# Designing an antibody Fv against KorC

The target is the bacterial transcriptional repressor protein KorC.

Target sequence: MIRPETLRPFAEDWQAPTVDEIKEVLELIRQRKGLSKPLSGVDVADLVGLPGERGSGKGTRTFRRWVSKTNPSPIAYGAWSILAHLAGFGAIWDADRD

Starting Fv, with each chain numbered sequentially: VH: QVQLQQSDAELVKPGASVKISCKASGYILRNFDAHWVKQKPEQGLEWIGYIDPLYGTIKYNEKFKGKATLTADKSSSTAYMQLNSLTSEDSAVYFCKMNFPFYWGQGTTLTVSS VL: DIVMTQSQKFMSTSLGNRVSVTCKASQNVDSPVAWFQQKPGQSPKTLIYSATTRASGVPDRFTGSGSGTDFTLTINNVQSEDLAEYFCQQDYSNPYTFGGGTKLEIK

Here is the predicted structure of the unmutated complex.
Amino acid sequence: MIRPETLRPFAEDWQAPTVDEIKEVLELIRQRKGLSKPLSGVDVADLVGLPGERGSGKGTRTFRRWVSKTNPSPIAYGAWSILAHLAGFGAIWDADRD
Amino acid sequence: QVQLQQSDAELVKPGASVKISCKASGYILRNFDAHWVKQKPEQGLEWIGYIDPLYGTIKYNEKFKGKATLTADKSSSTAYMQLNSLTSEDSAVYFCKMNFPFYWGQGTTLTVSS
Amino acid sequence: DIVMTQSQKFMSTSLGNRVSVTCKASQNVDSPVAWFQQKPGQSPKTLIYSATTRASGVPDRFTGSGSGTDFTLTINNVQSEDLAEYFCQQDYSNPYTFGGGTKLEIK
């Protein structure tokens, strides 16, 4: 279950999602796009606009740190908000998005 | 929290049509998608189809084309499945499932009696 | 259509034991395989998706494994509340077919 505090404007006490919450959002995106395979780190980097070339590893290294089992780095709000929108949660940055 | 509420059980005659609803409640489920599943006792589960208004996708299991029609109303967060030309083989429990975060509705029992 | 076969229709075990429920696909389905639990009189509940990933709120005694054609749901330290029927489903290719189910009884 994705916690409501991950789905609010940054200034309204936003909390970064857990690794499990990130994985659930990525699975939602996969299913809704009709893809047969899980999104790769390259796919995620392209979706959220991570800098650097795909082959350089910068974008995929950042993603791996977000989903690291041992020492995860918190996902940035901007990247998370794009993923949440693609998964169907709407524009979480907009308090009036209803 | 997200809850999926399906419409009440139906008792109908052969040849009729029914429209089963699945309403999502919860502020965070704005752009729902919905799968529909049929369950008969001892026959297991069958996937009927899928509707996703966000991406404009409707997919059917070929077995259910013409039998089922999927629609959605984004403004009320409600998915619908219409079943046509009912026979006793359509008597089953029908579930909706929305992919966030993999919630299932409570099921709608359809009984088609002669 | 891809056939998902759960060869064991019925399984019995005792509290605290480890059980494995298997599911075999008739062709390669890569990893988009989910496992569901359905307790008597209830709707299904998602346990595992993408073959190995536990859904939020599912106890860690439930694990999924496999890829390609052979998939396993393992329940460690079986509890009384695990009395249910367990189904696999592939969502690799339309139609997204389910396994026939495995009923777990606890002695």

All structures and binding effects here are computed estimates that only experiments could confirm.

## Heavy Asp52Glu

Heavy Asp52 packs against target Arg32 and forms a salt bridge with it. What happens when the acid grows one carbon longer?

The variant ranks far worse, and the starting design remains the incumbent. No reliable pose emerges, so the cause is uncertain, but this salt bridge may depend on reach as well as charge.

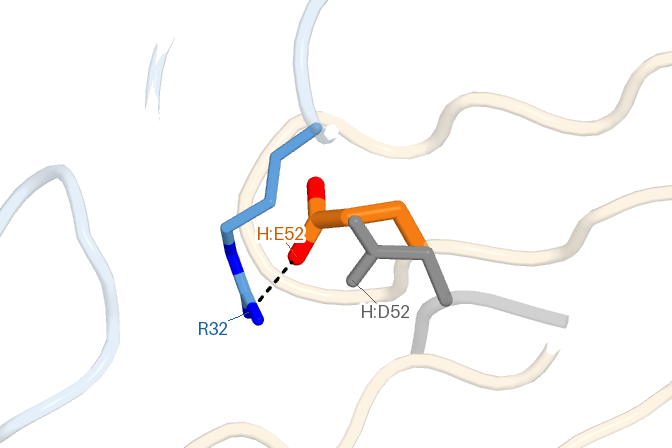
Heavy Asp52Glu beside target Arg32, with the old side chain gray, the new one orange and the target blue. The close-ups each come from a single predicted structure, whose polar contacts are dashed; the text goes by what most predictions agree on, which may be fewer bonds.

## Heavy Asn99Leu and Pro101Tyr

Heavy Asn99 hydrogen-bonds to target Gln31, and heavy Pro101 rests against target Met1. How does CDR-H3 fare with leucine and tyrosine in their places?

The pair is predicted to be beneficial and becomes the incumbent. Leu99 only grazes target Leu28 and Gln31, while Tyr101 finds no stable partner. These contacts do not explain the gain, and neither mutation can be credited alone.

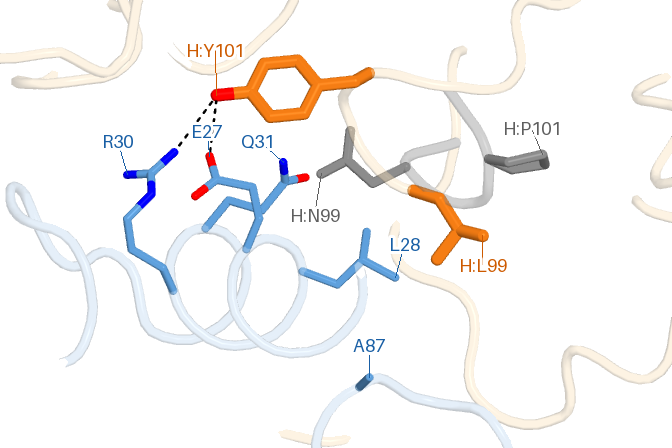
Heavy Asn99Leu and Pro101Tyr near target Leu28 and Gln31, with the old binder laid onto the new pose.

## Heavy Asp33Ala, Leu54Phe and Tyr103Val

Heavy Asp33 and Leu54 both lean on target Arg32, while heavy Tyr103 brushes target Met1. What comes of shrinking two side chains and enlarging the other?

The combination is predicted to be neutral, so the incumbent stays. Ala33 and Phe54 barely reach Arg32, and Val103 has no lasting contact. Heavy Leu99 now packs against Arg32, perhaps offsetting the losses.

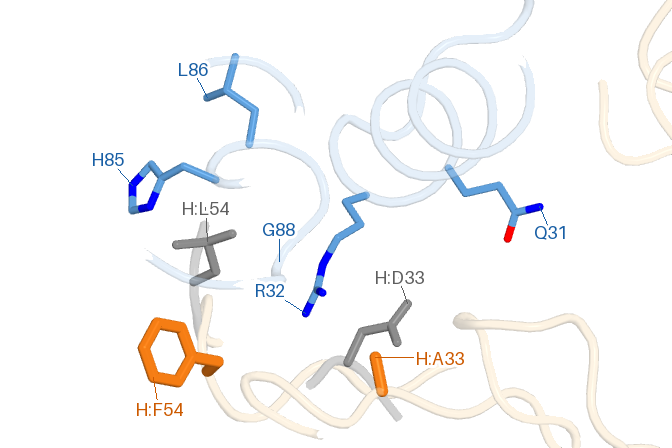
Heavy Asp33Ala and Leu54Phe around target Arg32.

## Heavy Leu54Phe

Heavy Leu54 lies against target Arg32. What does phenylalanine do here on its own?

The ranking is about the same, and the mutation is not kept. The ring settles on target His85, apparently trading one packing partner for another of similar value.

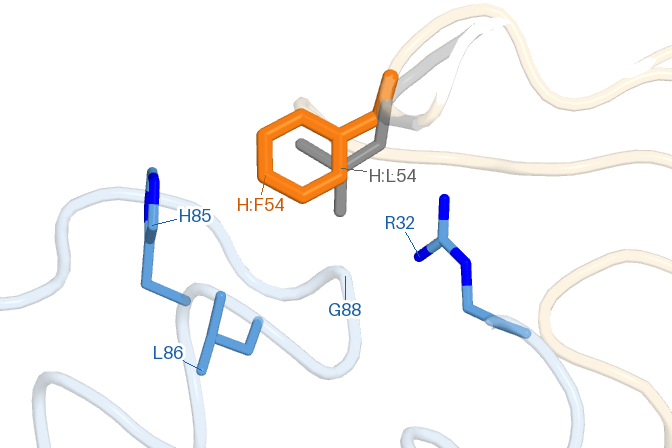
Heavy Leu54Phe with target Arg32 and His85.

## Light Asp30Tyr and Pro32Glu

In CDR-L1, light Asp30 skims target Lys37 and Pro38, and light Pro32 packs against target Arg30. What if the loop's acid moves to position 32 and a tyrosine takes position 30?

The result is a large predicted loss, and both mutations are dropped. The model finds no dependable pose. Losing proline's rigidity or an acid near Lys37 could matter, but the effects cannot be separated.

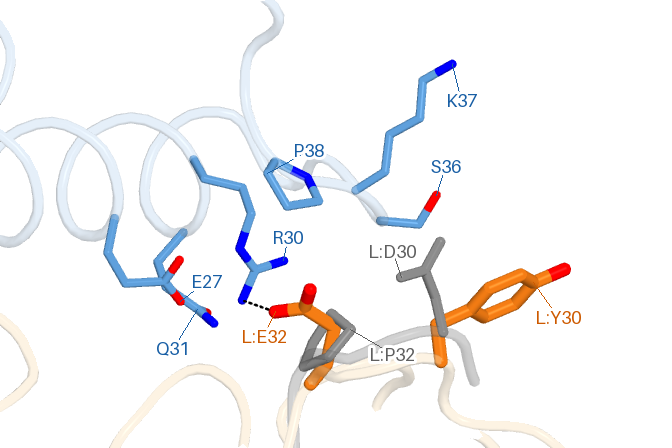
Light Asp30Tyr and Pro32Glu near target Arg30, Lys37 and Pro38.

## Light Ala55Leu

Light Ala55 makes no consistent contact with the target. Does a larger hydrophobic side chain change the picture?

The mutation is predicted to be neutral, leaving the incumbent in place. Leu55 reaches target Glu24, but a nonpolar group probably earns little against a charged residue.

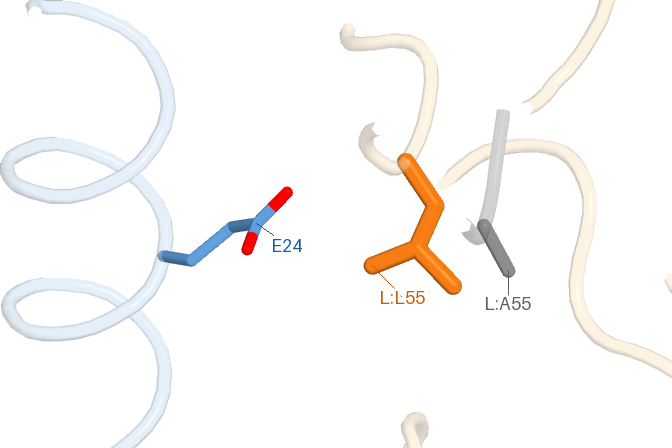
Light Ala55Leu beside target Glu24.

## Heavy Asn31Leu, Leu54Trp and Tyr55Arg

Heavy Asn31 makes backbone hydrogen bonds to target Arg32 and Gly88. Heavy Leu54 packs on Arg32, and heavy Tyr55 lies against target Arg32 and Lys33 while hydrogen-bonding to the backbone of target Leu86. How does this cluster respond to replacement?

The variant is predicted to impair binding severely and is discarded. The pose shifts, and Leu31 and Trp54 hold no steady contacts. Arg55 bonds to the backbone of Arg32 but brings positive charges together, one plausible contributor to the loss.

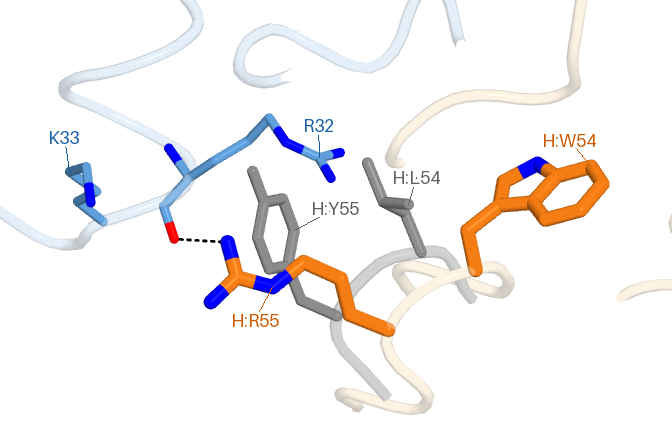
Heavy Leu54Trp and Tyr55Arg near target Arg32 and Lys33, with the old binder laid onto the new pose.

## Heavy Phe32Leu and Asp33Ala, light Tyr49Val

The backbone of heavy Phe32 hydrogen-bonds to target Arg32, which heavy Asp33 also touches. Light Tyr49, in the framework, packs against target Glu27. What do smaller side chains do at these sites?

This variant ranks worse and is set aside. Val49 still meets Glu27, but Ala33 hardly touches Arg32 and Leu32 loses its hydrogen bond. The backbone bond from heavy Asn31 to target Gly88 also disappears, suggesting a disturbed CDR-H1.

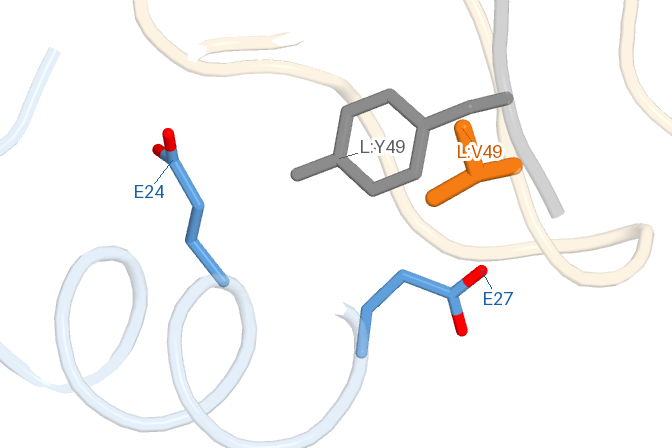
Light Tyr49Val with target Glu24 and Glu27.

## Heavy Phe102Leu

Heavy Phe102 packs against target Glu24. How does leucine compare with the aromatic ring?

The swap is predicted to be deleterious, so Phe102 stays. Leucine only brushes target Glu24 and Leu28. The broader ring probably fits against this helix better or helps support CDR-H3.

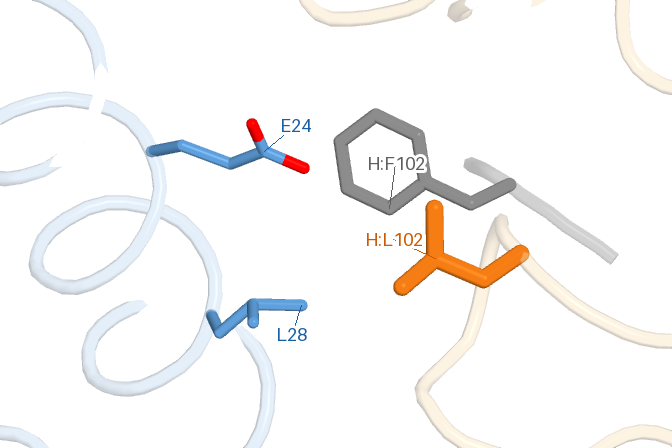
Heavy Phe102Leu near target Glu24 and Leu28.

## Heavy Tyr55Gln and Phe100Ser

Heavy Tyr55 engages target Arg32, Lys33 and Leu86, whereas heavy Phe100 has no stable partner in the incumbent. What follows when both rings give way to smaller polar groups?

The pair brings a predicted loss and is not retained. Gln55 hydrogen-bonds to the backbone of Arg32, and Ser100 to target Gln31. These bonds may not repay the loss of tyrosine's packing along the basic side chains, although neither mutation is tested alone.

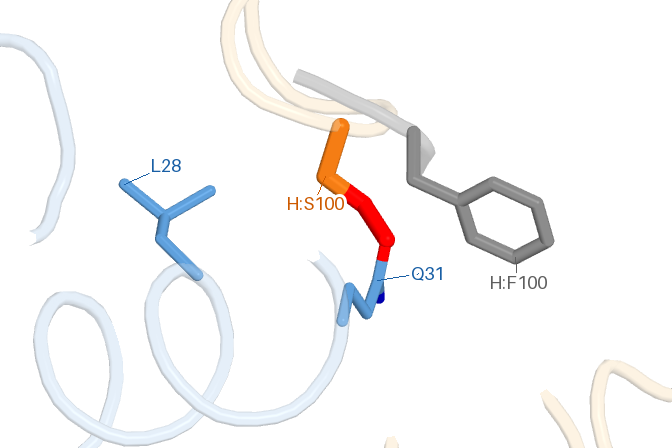
Heavy Phe100Ser near target Leu28 and Gln31.

## Light Asp91Lys

Light Asp91 forms a salt bridge with target Arg30 but also sits near the like-charged target Glu27. Which way does reversing its charge tip the balance?

The variant ranks far worse, and Asp91 remains. Lys91 hydrogen-bonds to target Gln31 and, through its backbone, to Arg30, but the salt bridge is gone. Attraction to Arg30 evidently matters more than repulsion from Glu27.

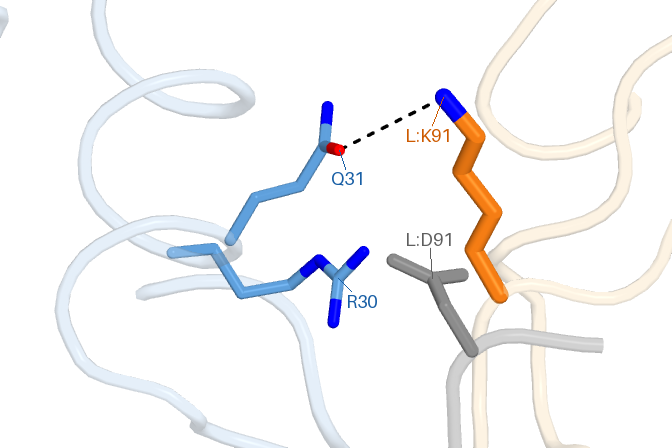
Light Asp91Lys with target Arg30 and Gln31.

## Heavy Phe32Met

Heavy Phe32 bonds to target Arg32 through its backbone. What is the effect of a flexible methionine here?

It is predicted to impair binding and is dropped. Met32 loses that bond, and heavy Asn31 loses its bond to target Gly88, as in the variant containing Phe32Leu. The ring may hold the loop's backbone in position.

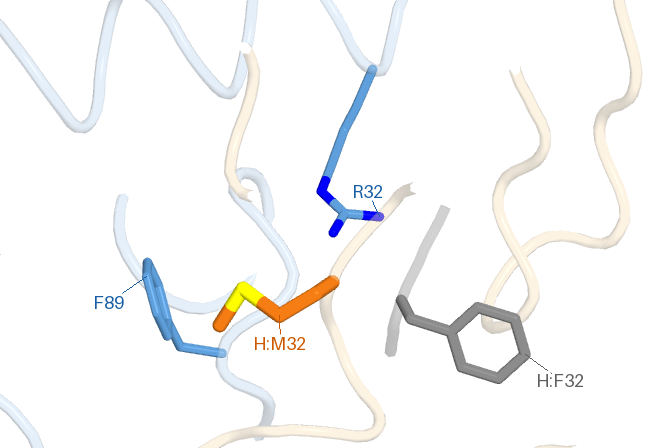
Heavy Phe32Met near target Arg32 and Phe89.

## Heavy Phe100Pro

Heavy Phe100 still has no steady contact with the target. How does a compact, rigid proline fare?

The variant ranks better and becomes the incumbent. Pro100 packs against target Gly88 and Phe89, although the bond between heavy Asn31 and Gly88 is lost. Proline may shape CDR-H3 to fit this nonpolar patch.

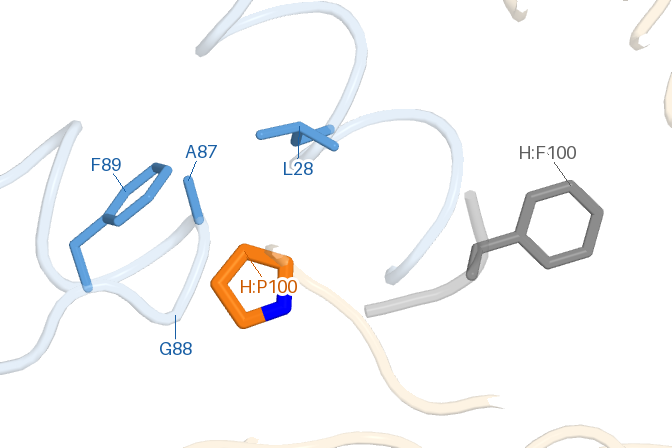
Heavy Phe100Pro near target Gly88 and Phe89, with the old binder laid onto the new pose.

## Heavy Tyr50Trp and Phe102Leu, light Ala55Leu

In this incumbent, heavy Tyr50 hydrogen-bonds to the backbone of target Arg32, heavy Phe102 packs on target Leu28, and light Ala55 grazes target Met1. What do these mutations do together?

They are predicted to be deleterious and are not kept. The pose shifts, with Trp50 against target Gln31, Arg32 and Gly34, Leu102 on Leu28, and light Leu55 on target Met1 and Glu24. Heavy Pro100 loses contact with target Gly88. Phe102Leu is a likely contributor, having ranked worse alone.

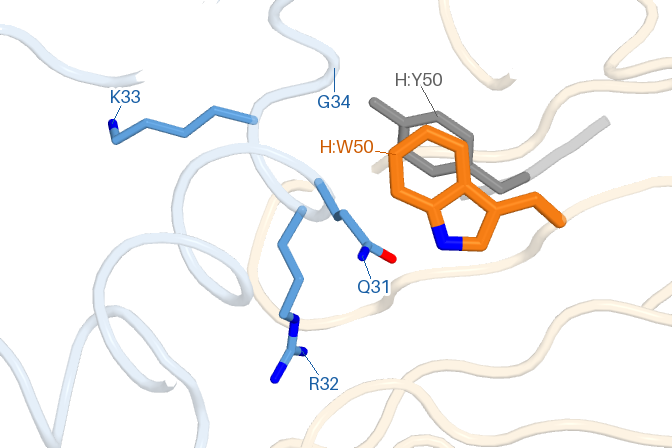
Heavy Tyr50Trp with target Gln31, Arg32 and Gly34.

## Heavy Asp33Ala and Tyr50Trp, light Ala55Leu

Heavy Asp33 now only brushes target Arg32, heavy Tyr50 bonds to that residue's backbone, and light Ala55 skims target Met1. What happens when Ala33 accompanies Trp50 and Leu55, with heavy Phe102 intact?

The combination is a predicted gain and becomes the incumbent. Trp50 packs against target Gly34, Ala33 barely meets Arg32, and Leu55 has no stable contact. Heavy Leu99 and Pro100 gain packing on target Leu28. Alanine might make room for tryptophan, but no single mutation can claim the gain.

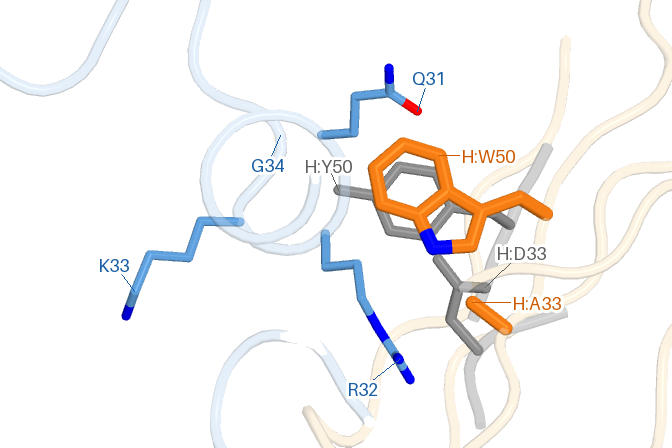
Heavy Asp33Ala and Tyr50Trp near target Arg32 and Gly34.

## The resulting design

The best design carries heavy Asp33Ala, Tyr50Trp, Asn99Leu, Phe100Pro and Pro101Tyr, plus light Ala55Leu. It ranks far better than the start, with a confidently predicted interface.

Final sequence: VH: QVQLQQSDAELVKPGASVKISCKASGYILRNFAAHWVKQKPEQGLEWIGWIDPLYGTIKYNEKFKGKATLTADKSSSTAYMQLNSLTSEDSAVYFCKMLPYFYWGQGTTLTVSS VL: DIVMTQSQKFMSTSLGNRVSVTCKASQNVDSPVAWFQQKPGQSPKTLIYSATTRLSGVPDRFTGSGSGTDFTLTINNVQSEDLAEYFCQQDYSNPYTFGGGTKLEIK

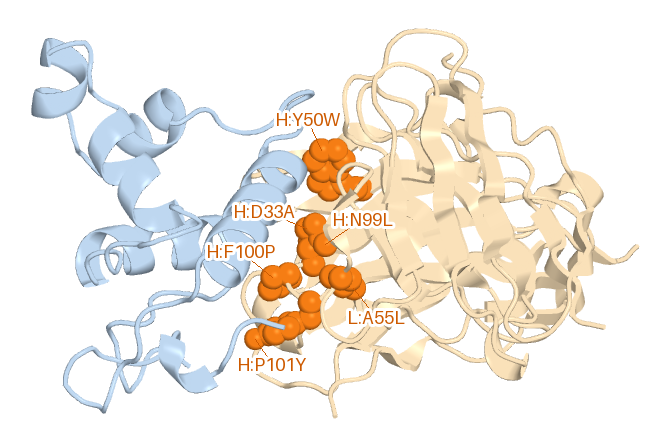
The final complex, with the target pale blue, the binder pale orange and side chains that differ from the start as orange spheres.

## What KorC wants from a binder

The predictions favor an acid for each of two target arginines: heavy Asp52 for Arg32 and light Asp91 for Arg30. Around target Arg32, they favor the backbone hydrogen bonds of heavy Asn31 and Phe32, with heavy Tyr55 packed alongside. Heavy position 54 accepts leucine or phenylalanine.

The modelled interface also covers target Leu28 and Phe89 with a largely nonpolar CDR-H3 of heavy Leu99, Pro100, Tyr101 and Phe102. Heavy Trp50 against target Gly34 is favored only as part of a combination.

The predictions argue against lengthening heavy Asp52, placing positive charge beside the target's arginines, or removing the rings at heavy positions 32 and 102. Replacing heavy Tyr55 or light Pro32 also looks risky, though both were changed only alongside other residues.